# Tuning a nanobody against a bacterial DUF1491 protein

The target is a DUF1491 family protein from bacteria.

Target sequence: MSDRLPVHIQIDAVLKKCTESGVFFYVPQRGDPHTGTILLKVSDTKGQCKLLSQMRDMDDNLTWFNVLGADIVADADADSYITQSKNIDPDQWIIEIEDASLQNPFDLG

Starting nanobody, numbered sequentially along the chain: QVQLVESGGGLVQAEGSLRLSCLVSGDIPSSYVLGWYRQAPGKQREFVARIYVNGVAEYADSVRGRFTISKDNSKKTLYLQMGSLQPEDTAVYYCRLSSYSSYWGQGTQVTVSS

Backbone model:
């Protein structure tokens, strides 16, 4: 049995690294600081992005999943989903990152 | 809390068809994946199919072209249409909602006779 750190601690650590690396981000919605889930958009600023969240795989490990099923999606499709979800789940964190290589700063492996 | 209840399993002849249903109730999270898994006697539970919030579906190679996953959001029901069934498809089939937490149904038995 493992404990999870409050999610705001994970987010703050990752965003601090983004700041230190000159990676632009913003947080359209802050969620529950302890148990909020993360909806992450990583945009190449050229019309494409990844839209990701953490979900359990078959072995019950947390992994980053493509929320819309495709690895790369158009910004318009991601933004439409984000707009629809934004006020439905106030506990969800919504974070947007700009990175030309589409790297997920929460999963730099 | 999320509850999942499967139905529609049973005995069917080879090459036959079945449709499984899974009723989803409770406090459903905003981001999730719904899916079907199965476990045959003496084997590990394996992935069958999953469906994303936007309706995109993925299938295990062993069922692609024979099974169709779908959902009806108004009825909060996940479906698995199974066609061209073979004895190797015999298993307990489980419905799953995967998000930050994972929820499983109790399973429904599918038995395919030759």

All structures and binding outcomes here are predictions computed by a model, not measurements.

## 1. E58D, S99E and Y100H

With E58D in CDR2 and S99E and Y100H in CDR3, predicted binding is far weaker, and the model finds no reliable complex. In the parent, S99 and Y100 hydrogen-bond through their backbones to target R56, and Y100 rests against target R4, T37 and L62. E58 only grazes the target, so the CDR3 changes are the likelier culprits.

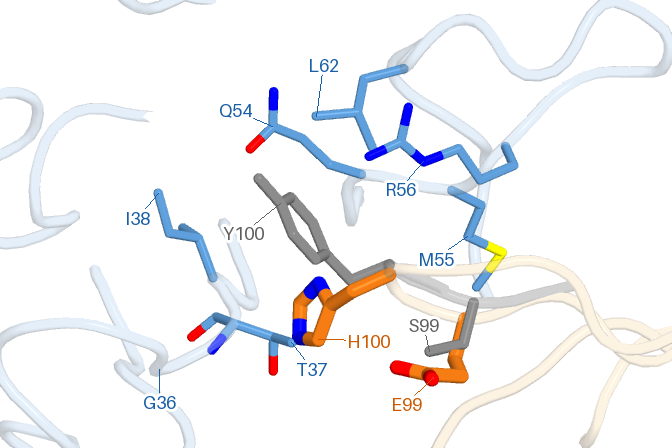
Y100H and S99E overlaid on the parent's pose near target T37, R56 and L62, with old side chains gray, new ones orange and target residues blue. Here and below, any dashes link polar atoms that lie close in one sampled model; a bond that most other predictions lack is treated as absent in the text.

## 2. V53L

The CDR2 substitution V53L comes out far behind in the prediction, with no dependable pose. The parent's valine sits against Y81 on a target helix. Leucine is also hydrophobic but reaches further, which suggests that shape matters here as well as chemistry.

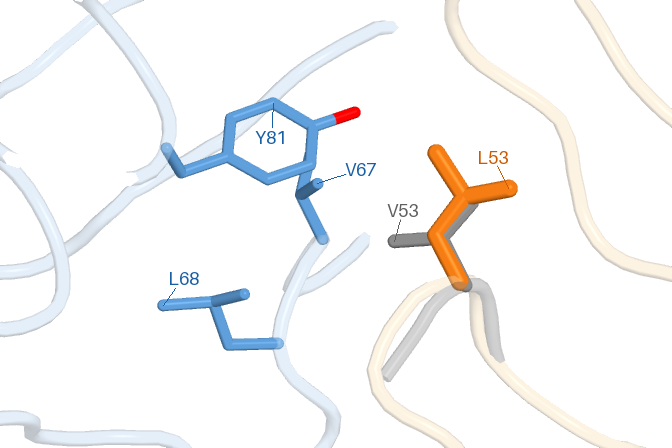
V53L beside target V67, L68 and Y81.

## 3. S30E

S30E, in CDR1, is predicted to be very harmful and leaves the binding mode unresolved. The serine hydrogen-bonds to target D89 and Q92, and its backbone to target Y81. Glutamate would bring a longer, negatively charged side chain next to the acidic D89, so repulsion or crowding is plausible.

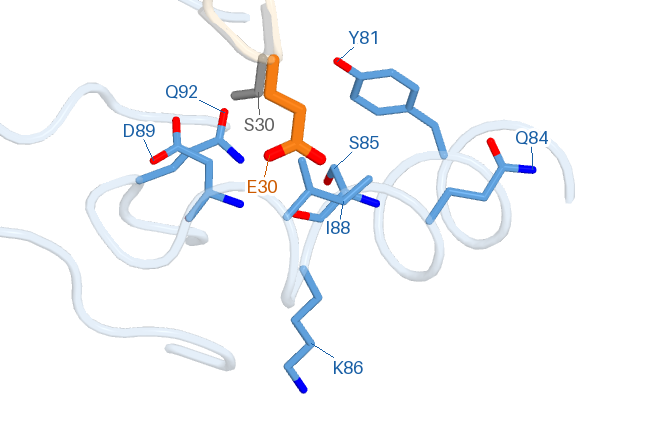
S30E overlaid on the parent's pose near target Y81, D89 and Q92.

## 4. R96W

Predicted affinity is higher with R96W in CDR3, and this variant becomes the parent. Arginine's hydrogen bond to the backbone of target D57 is lost, and tryptophan only brushes target R56 and D57. Elsewhere, binder Y52 reaches target F65 and binder S102 bonds to target D60, while binder S30 and R45 lose their links to target D89 and M58, respectively. The gain may reflect this resettling, since the new ring touches so little.

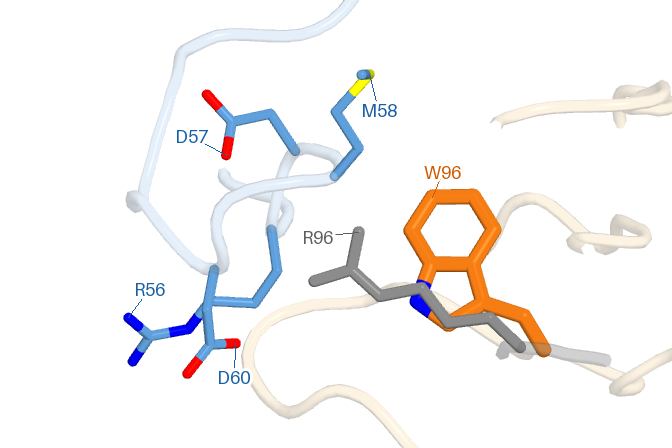
R96W beside target R56, D57, M58 and D60.

## 5. Y52F

Y52F, in CDR2, is predicted to be harmless but no real improvement, so the parent keeps tyrosine. Either ring lies against target F65, L68 and G69, and binder S30 regains its bond to target D89. The tyrosine hydroxyl appears dispensable.

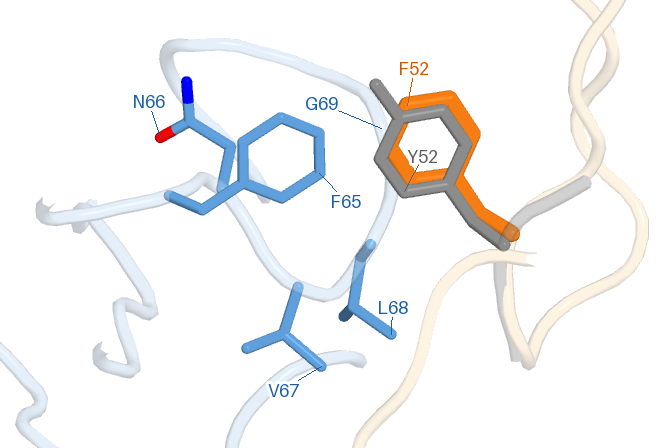
Y52F beside target F65, L68 and G69.

## 6. S31P and Y100L

The modelled interaction gets stronger with S31P in CDR1 and Y100L in CDR3, and both are carried forward. Position 31 trades hydrogen bonds with target Y81 and Q92 for packing against target S53, F65 and V67, a largely nonpolar patch that should suit proline. L100 gives up tyrosine's contacts with target R4 and Q54 but keeps T37, L62 and the backbone bond to R56. Either substitution could account for the gain.

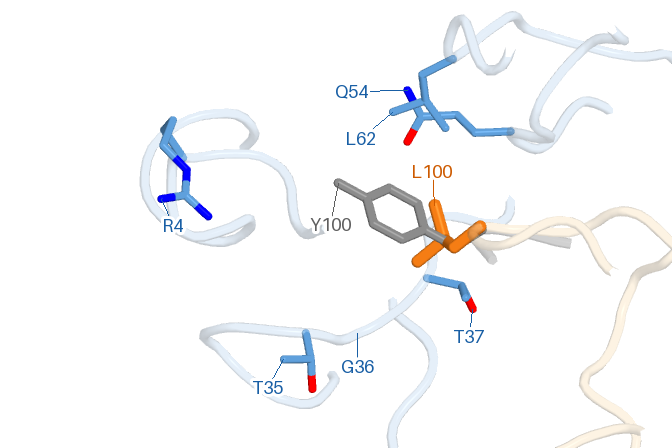
Y100L among target R4, T37, Q54 and L62.

## 7. Y52T, S98W and S101E

Combining Y52T in CDR2 with S98W and S101E in CDR3 makes predicted binding much weaker, with no trustworthy pose. Threonine removes the ring lying on target F65, L68 and G69. Tryptophan adds bulk where serine touches target M55 and bonds to the backbone of R56. Either could be costly, whereas binder S101 has little contact to lose.

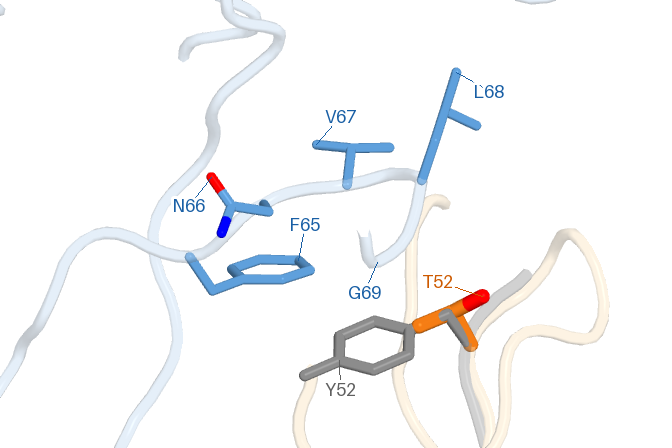
Y52T overlaid on the parent's pose near target F65, L68 and G69.

## 8. V53G, S98T and S101T

The variant with V53G, S98T and S101T comes out behind in the prediction. Glycine loses valine's contact with target Y81 and scarcely reaches V67. T98 keeps serine's interactions and adds target F65, although binder P31 and Y52 both lose that residue, and position 101 stays peripheral. Removing the valine side chain is a plausible cause, but it is not tested alone.

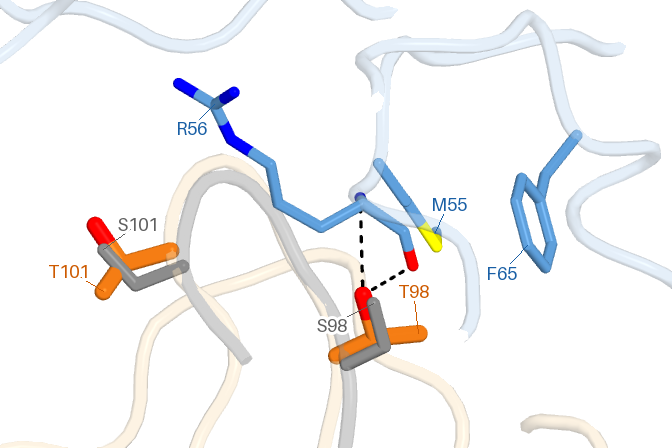
S98T and S101T near target M55, R56 and F65.

## 9. Y32A, V56I and S99L

Y32A, V56I and S99L, spread across the CDRs, are together predicted to be very harmful, and no convincing complex forms. In the parent, Y32 skims target F65, V56 touches target G69, and S99 pairs backbone to backbone with target R56. Leucine could in principle keep that pairing, so the contacts offer no clear explanation.

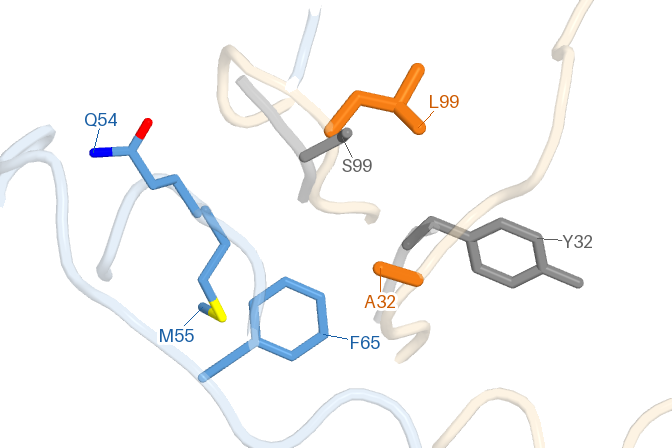
S99L and Y32A overlaid on the parent's pose near target Q54, M55 and F65.

## 10. Y52M, S98N and S99G

Predicted affinity is far lower with Y52M, S98N and S99G, and the model cannot place the nanobody with confidence. A flexible chain replaces the ring against target F65, L68 and G69. Glycine may also loosen the stretch of CDR3 that bonds to target R56.

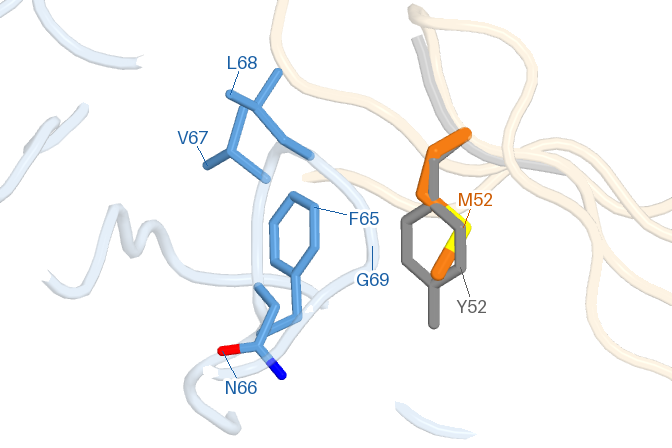
Y52M overlaid on the parent's pose near target F65, L68 and G69.

## 11. Y52L and S99H

Y52L with S99H comes out far behind, without a reliable predicted pose. Leucine lacks the flat face that tyrosine and phenylalanine present to the target's F65–G69 segment. Histidine also enlarges the residue paired with target R56, so the blame cannot be assigned.

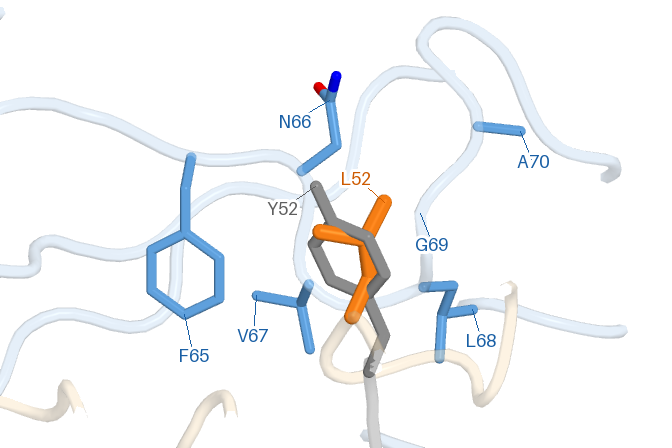
Y52L overlaid on the parent's pose beside target F65 through A70.

## 12. Y52L and V53L

Pairing Y52L with V53L makes the modelled interaction far weaker and leaves the pose uncertain. These neighbors normally cover target F65, V67, L68, G69 and Y81. V53L alone has the same effect in an earlier parent, so this variant says little about leucine at 52.

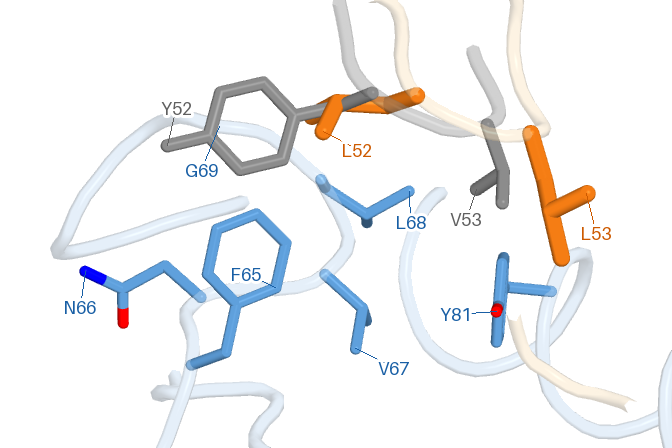
Y52L and V53L near target F65, V67, L68 and Y81.

## 13. Y32W, E58R and L100R

With Y32W, E58R and L100R, predicted binding is much weaker. W32 remains marginal, and binder R58 gains a hydrogen bond to the backbone of target G69. R100 forms salt bridges with target D89 and D91 but abandons T37 and L62, while binder P31, V33 and Y52 all lose target F65. The new polar contacts apparently do not make up for the lost packing.

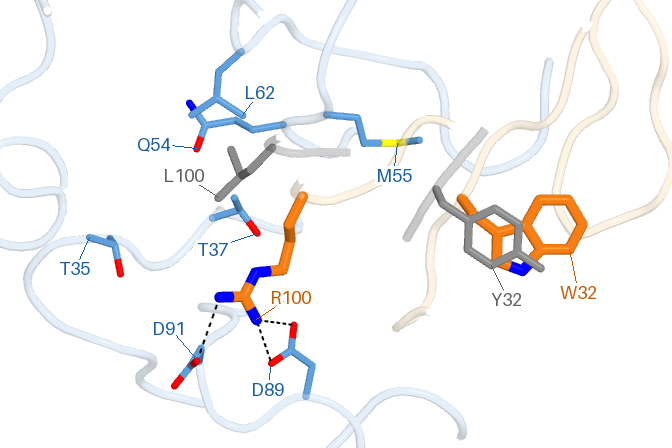
L100R and Y32W near target T37, M55, L62, D89 and D91.

## 14. P31S, Y52L and S99Q

P31S, Y52L and S99Q together put the variant far behind in the prediction, with no settled binding mode. The substitutions remove the proline against target S53, F65 and V67, take away the ring at 52, and lengthen the residue paired with target R56. The starting design docks with serine at 31, so that reversion seems unlikely to be the whole story.

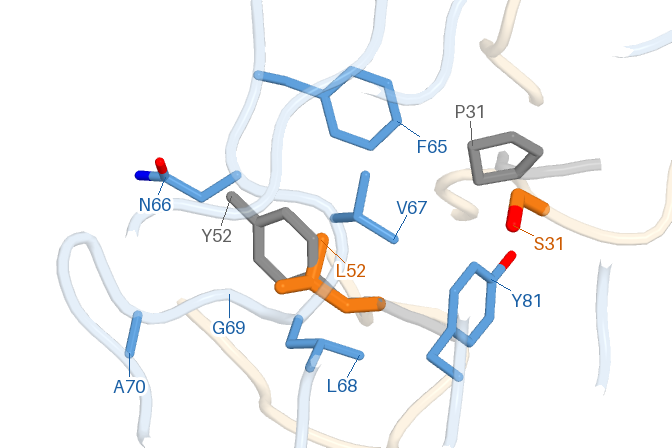
P31S and Y52L overlaid on the parent's pose near target F65, V67, L68 and Y81.

## 15. P31T, Y52F and W96R

Predicted affinity is much lower with P31T, Y52F and W96R. T31 keeps target V67 and hydrogen-bonds to Y81 but loses S53 and F65, and F52 loses target F65 too. R96 exchanges packing on target M55 for hydrogen bonds to the backbone of R56 and D57. Because Y52F is neutral in an earlier parent, suspicion falls on positions 31 and 96.

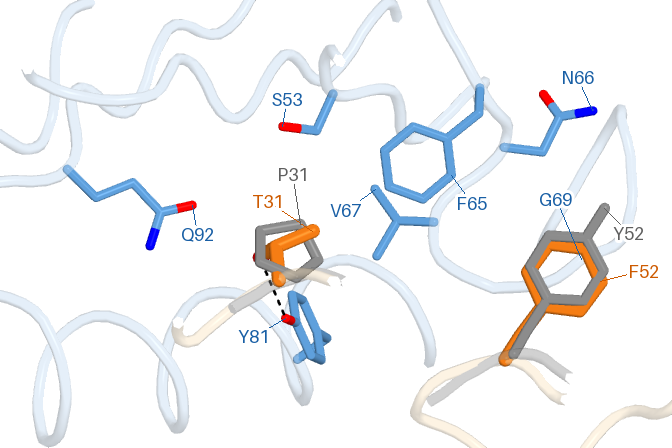
P31T and Y52F near target S53, F65, V67 and Y81.

## 16. V33I, W96R and S98Q

V33I in CDR1 with W96R and S98Q in CDR3 is predicted to be helpful, and all three pass into the new parent. I33 keeps valine's contacts with target M55 and F65, perhaps filling the space more fully. Q98 retains serine's contact with target M55 and its bond to the R56 backbone, while R96 again bonds to the backbone of target R56 and D57.

Binder S30 swaps its bond to target Y81 for backbone bonds to T37 and D89, and binder P31 and Y52 lose target F65. No single substitution can be credited, but arginine's effect at 96 seems to depend on its neighbors, and the loss of these F65 contacts can evidently be tolerated.

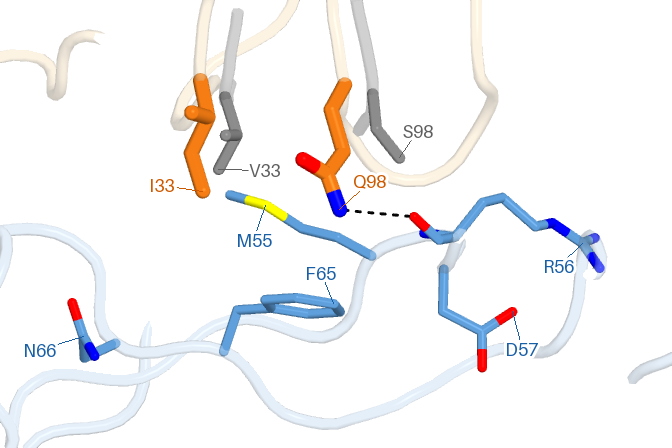
S98Q and V33I near target M55, R56, D57 and F65.

## 17. V56P

The modelled interaction gets weaker with V56P in CDR2. Valine only brushes target L68 and G69, and proline brushes L68 alone. So small a change in contacts explains little, though proline may constrain the loop unfavorably.

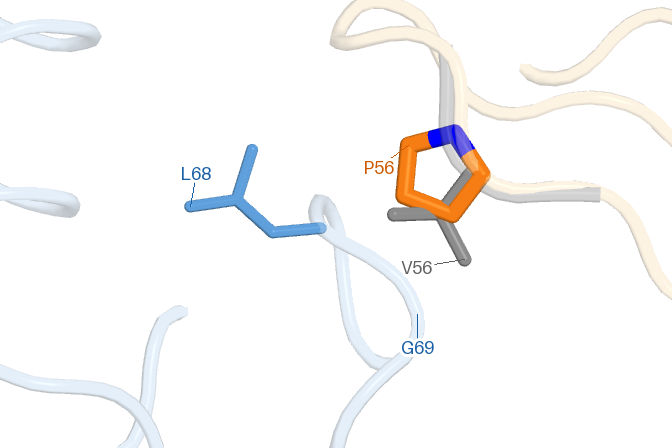
V56P beside target L68 and G69.

## 18. S30Y, Q98W and S99W

S30Y, Q98W and S99W are jointly predicted to be very harmful. Y30 adds packing on target I88, W98 reaches target F65, and W99 touches target T37 while keeping its backbone pairing. However, position 98 loses its hydrogen bond to the backbone of target R56, and binder L100 leaves target L62. The added bulk may disturb the fit of CDR3.

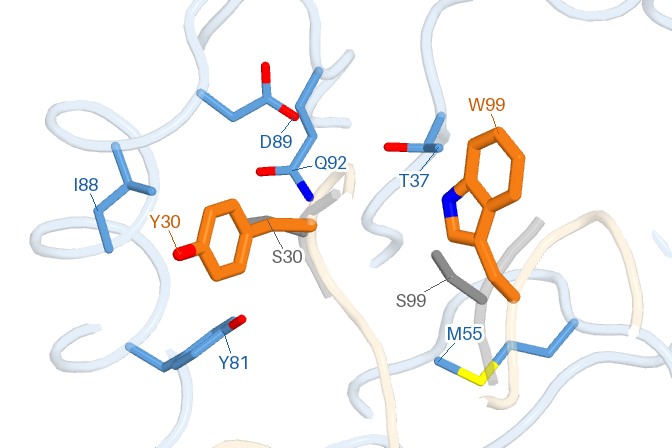
S30Y and S99W near target T37, M55, I88 and D89.

## The resulting design and what the target favors

The best design is variant 16, which comes out far ahead of the start in the prediction and has a confidently modelled interface. It carries S31P, V33I, S98Q and Y100L, with position 96 back at arginine.

Final sequence: QVQLVESGGGLVQAEGSLRLSCLVSGDIPSPYILGWYRQAPGKQREFVARIYVNGVAEYADSVRGRFTISKDNSKKTLYLQMGSLQPEDTAVYYCRLQSLSSYWGQGTQVTVSS

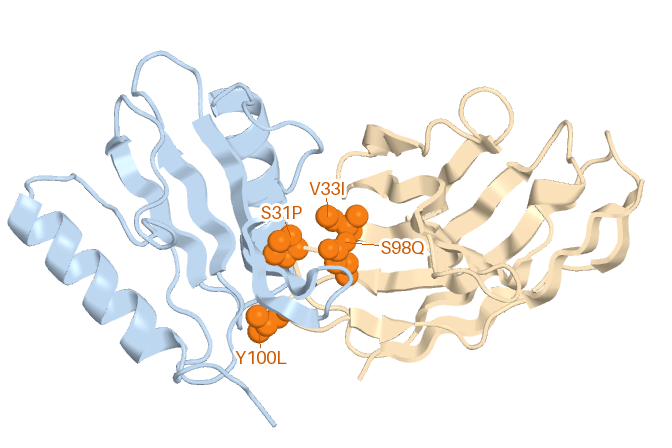
The whole final complex, with the target pale blue, the nanobody pale orange and side chains that differ from the start as orange spheres.

The predictions favor a CDR3 that hydrogen-bonds along the target strand at R56 and D57, using the side chains of R96 and Q98 and the backbones of S99 and L100. Tryptophan also serves at 96 in some settings. Serine is the safest choice at 99, although its replacements are only tested in combination. At 100, a hydrophobic side chain against target T37 and L62 appears preferable to a charged one.

Around this strand, the models favor closely fitted nonpolar packing: binder P31 against target S53, M55, V67 and Y81, binder I33 against M55 and F65, and an aromatic ring at 52 along the target's V67–G69 loop. Binder V53 covers target V67 and Y81, while a small, uncharged S30 sits beside target D89. Binder N54 on target L68, and framework Y37 and W104 on target M58, complete the interface but are never varied.

The clearest substitutions to avoid, each predicted to be harmful on its own, are S30E, V53L and V56P. Combined variants also argue against losing the ring at 52 or placing tryptophan at 98. Extra salt bridges and aromatic contacts do not guarantee stronger predicted binding when they come at the expense of the existing fit.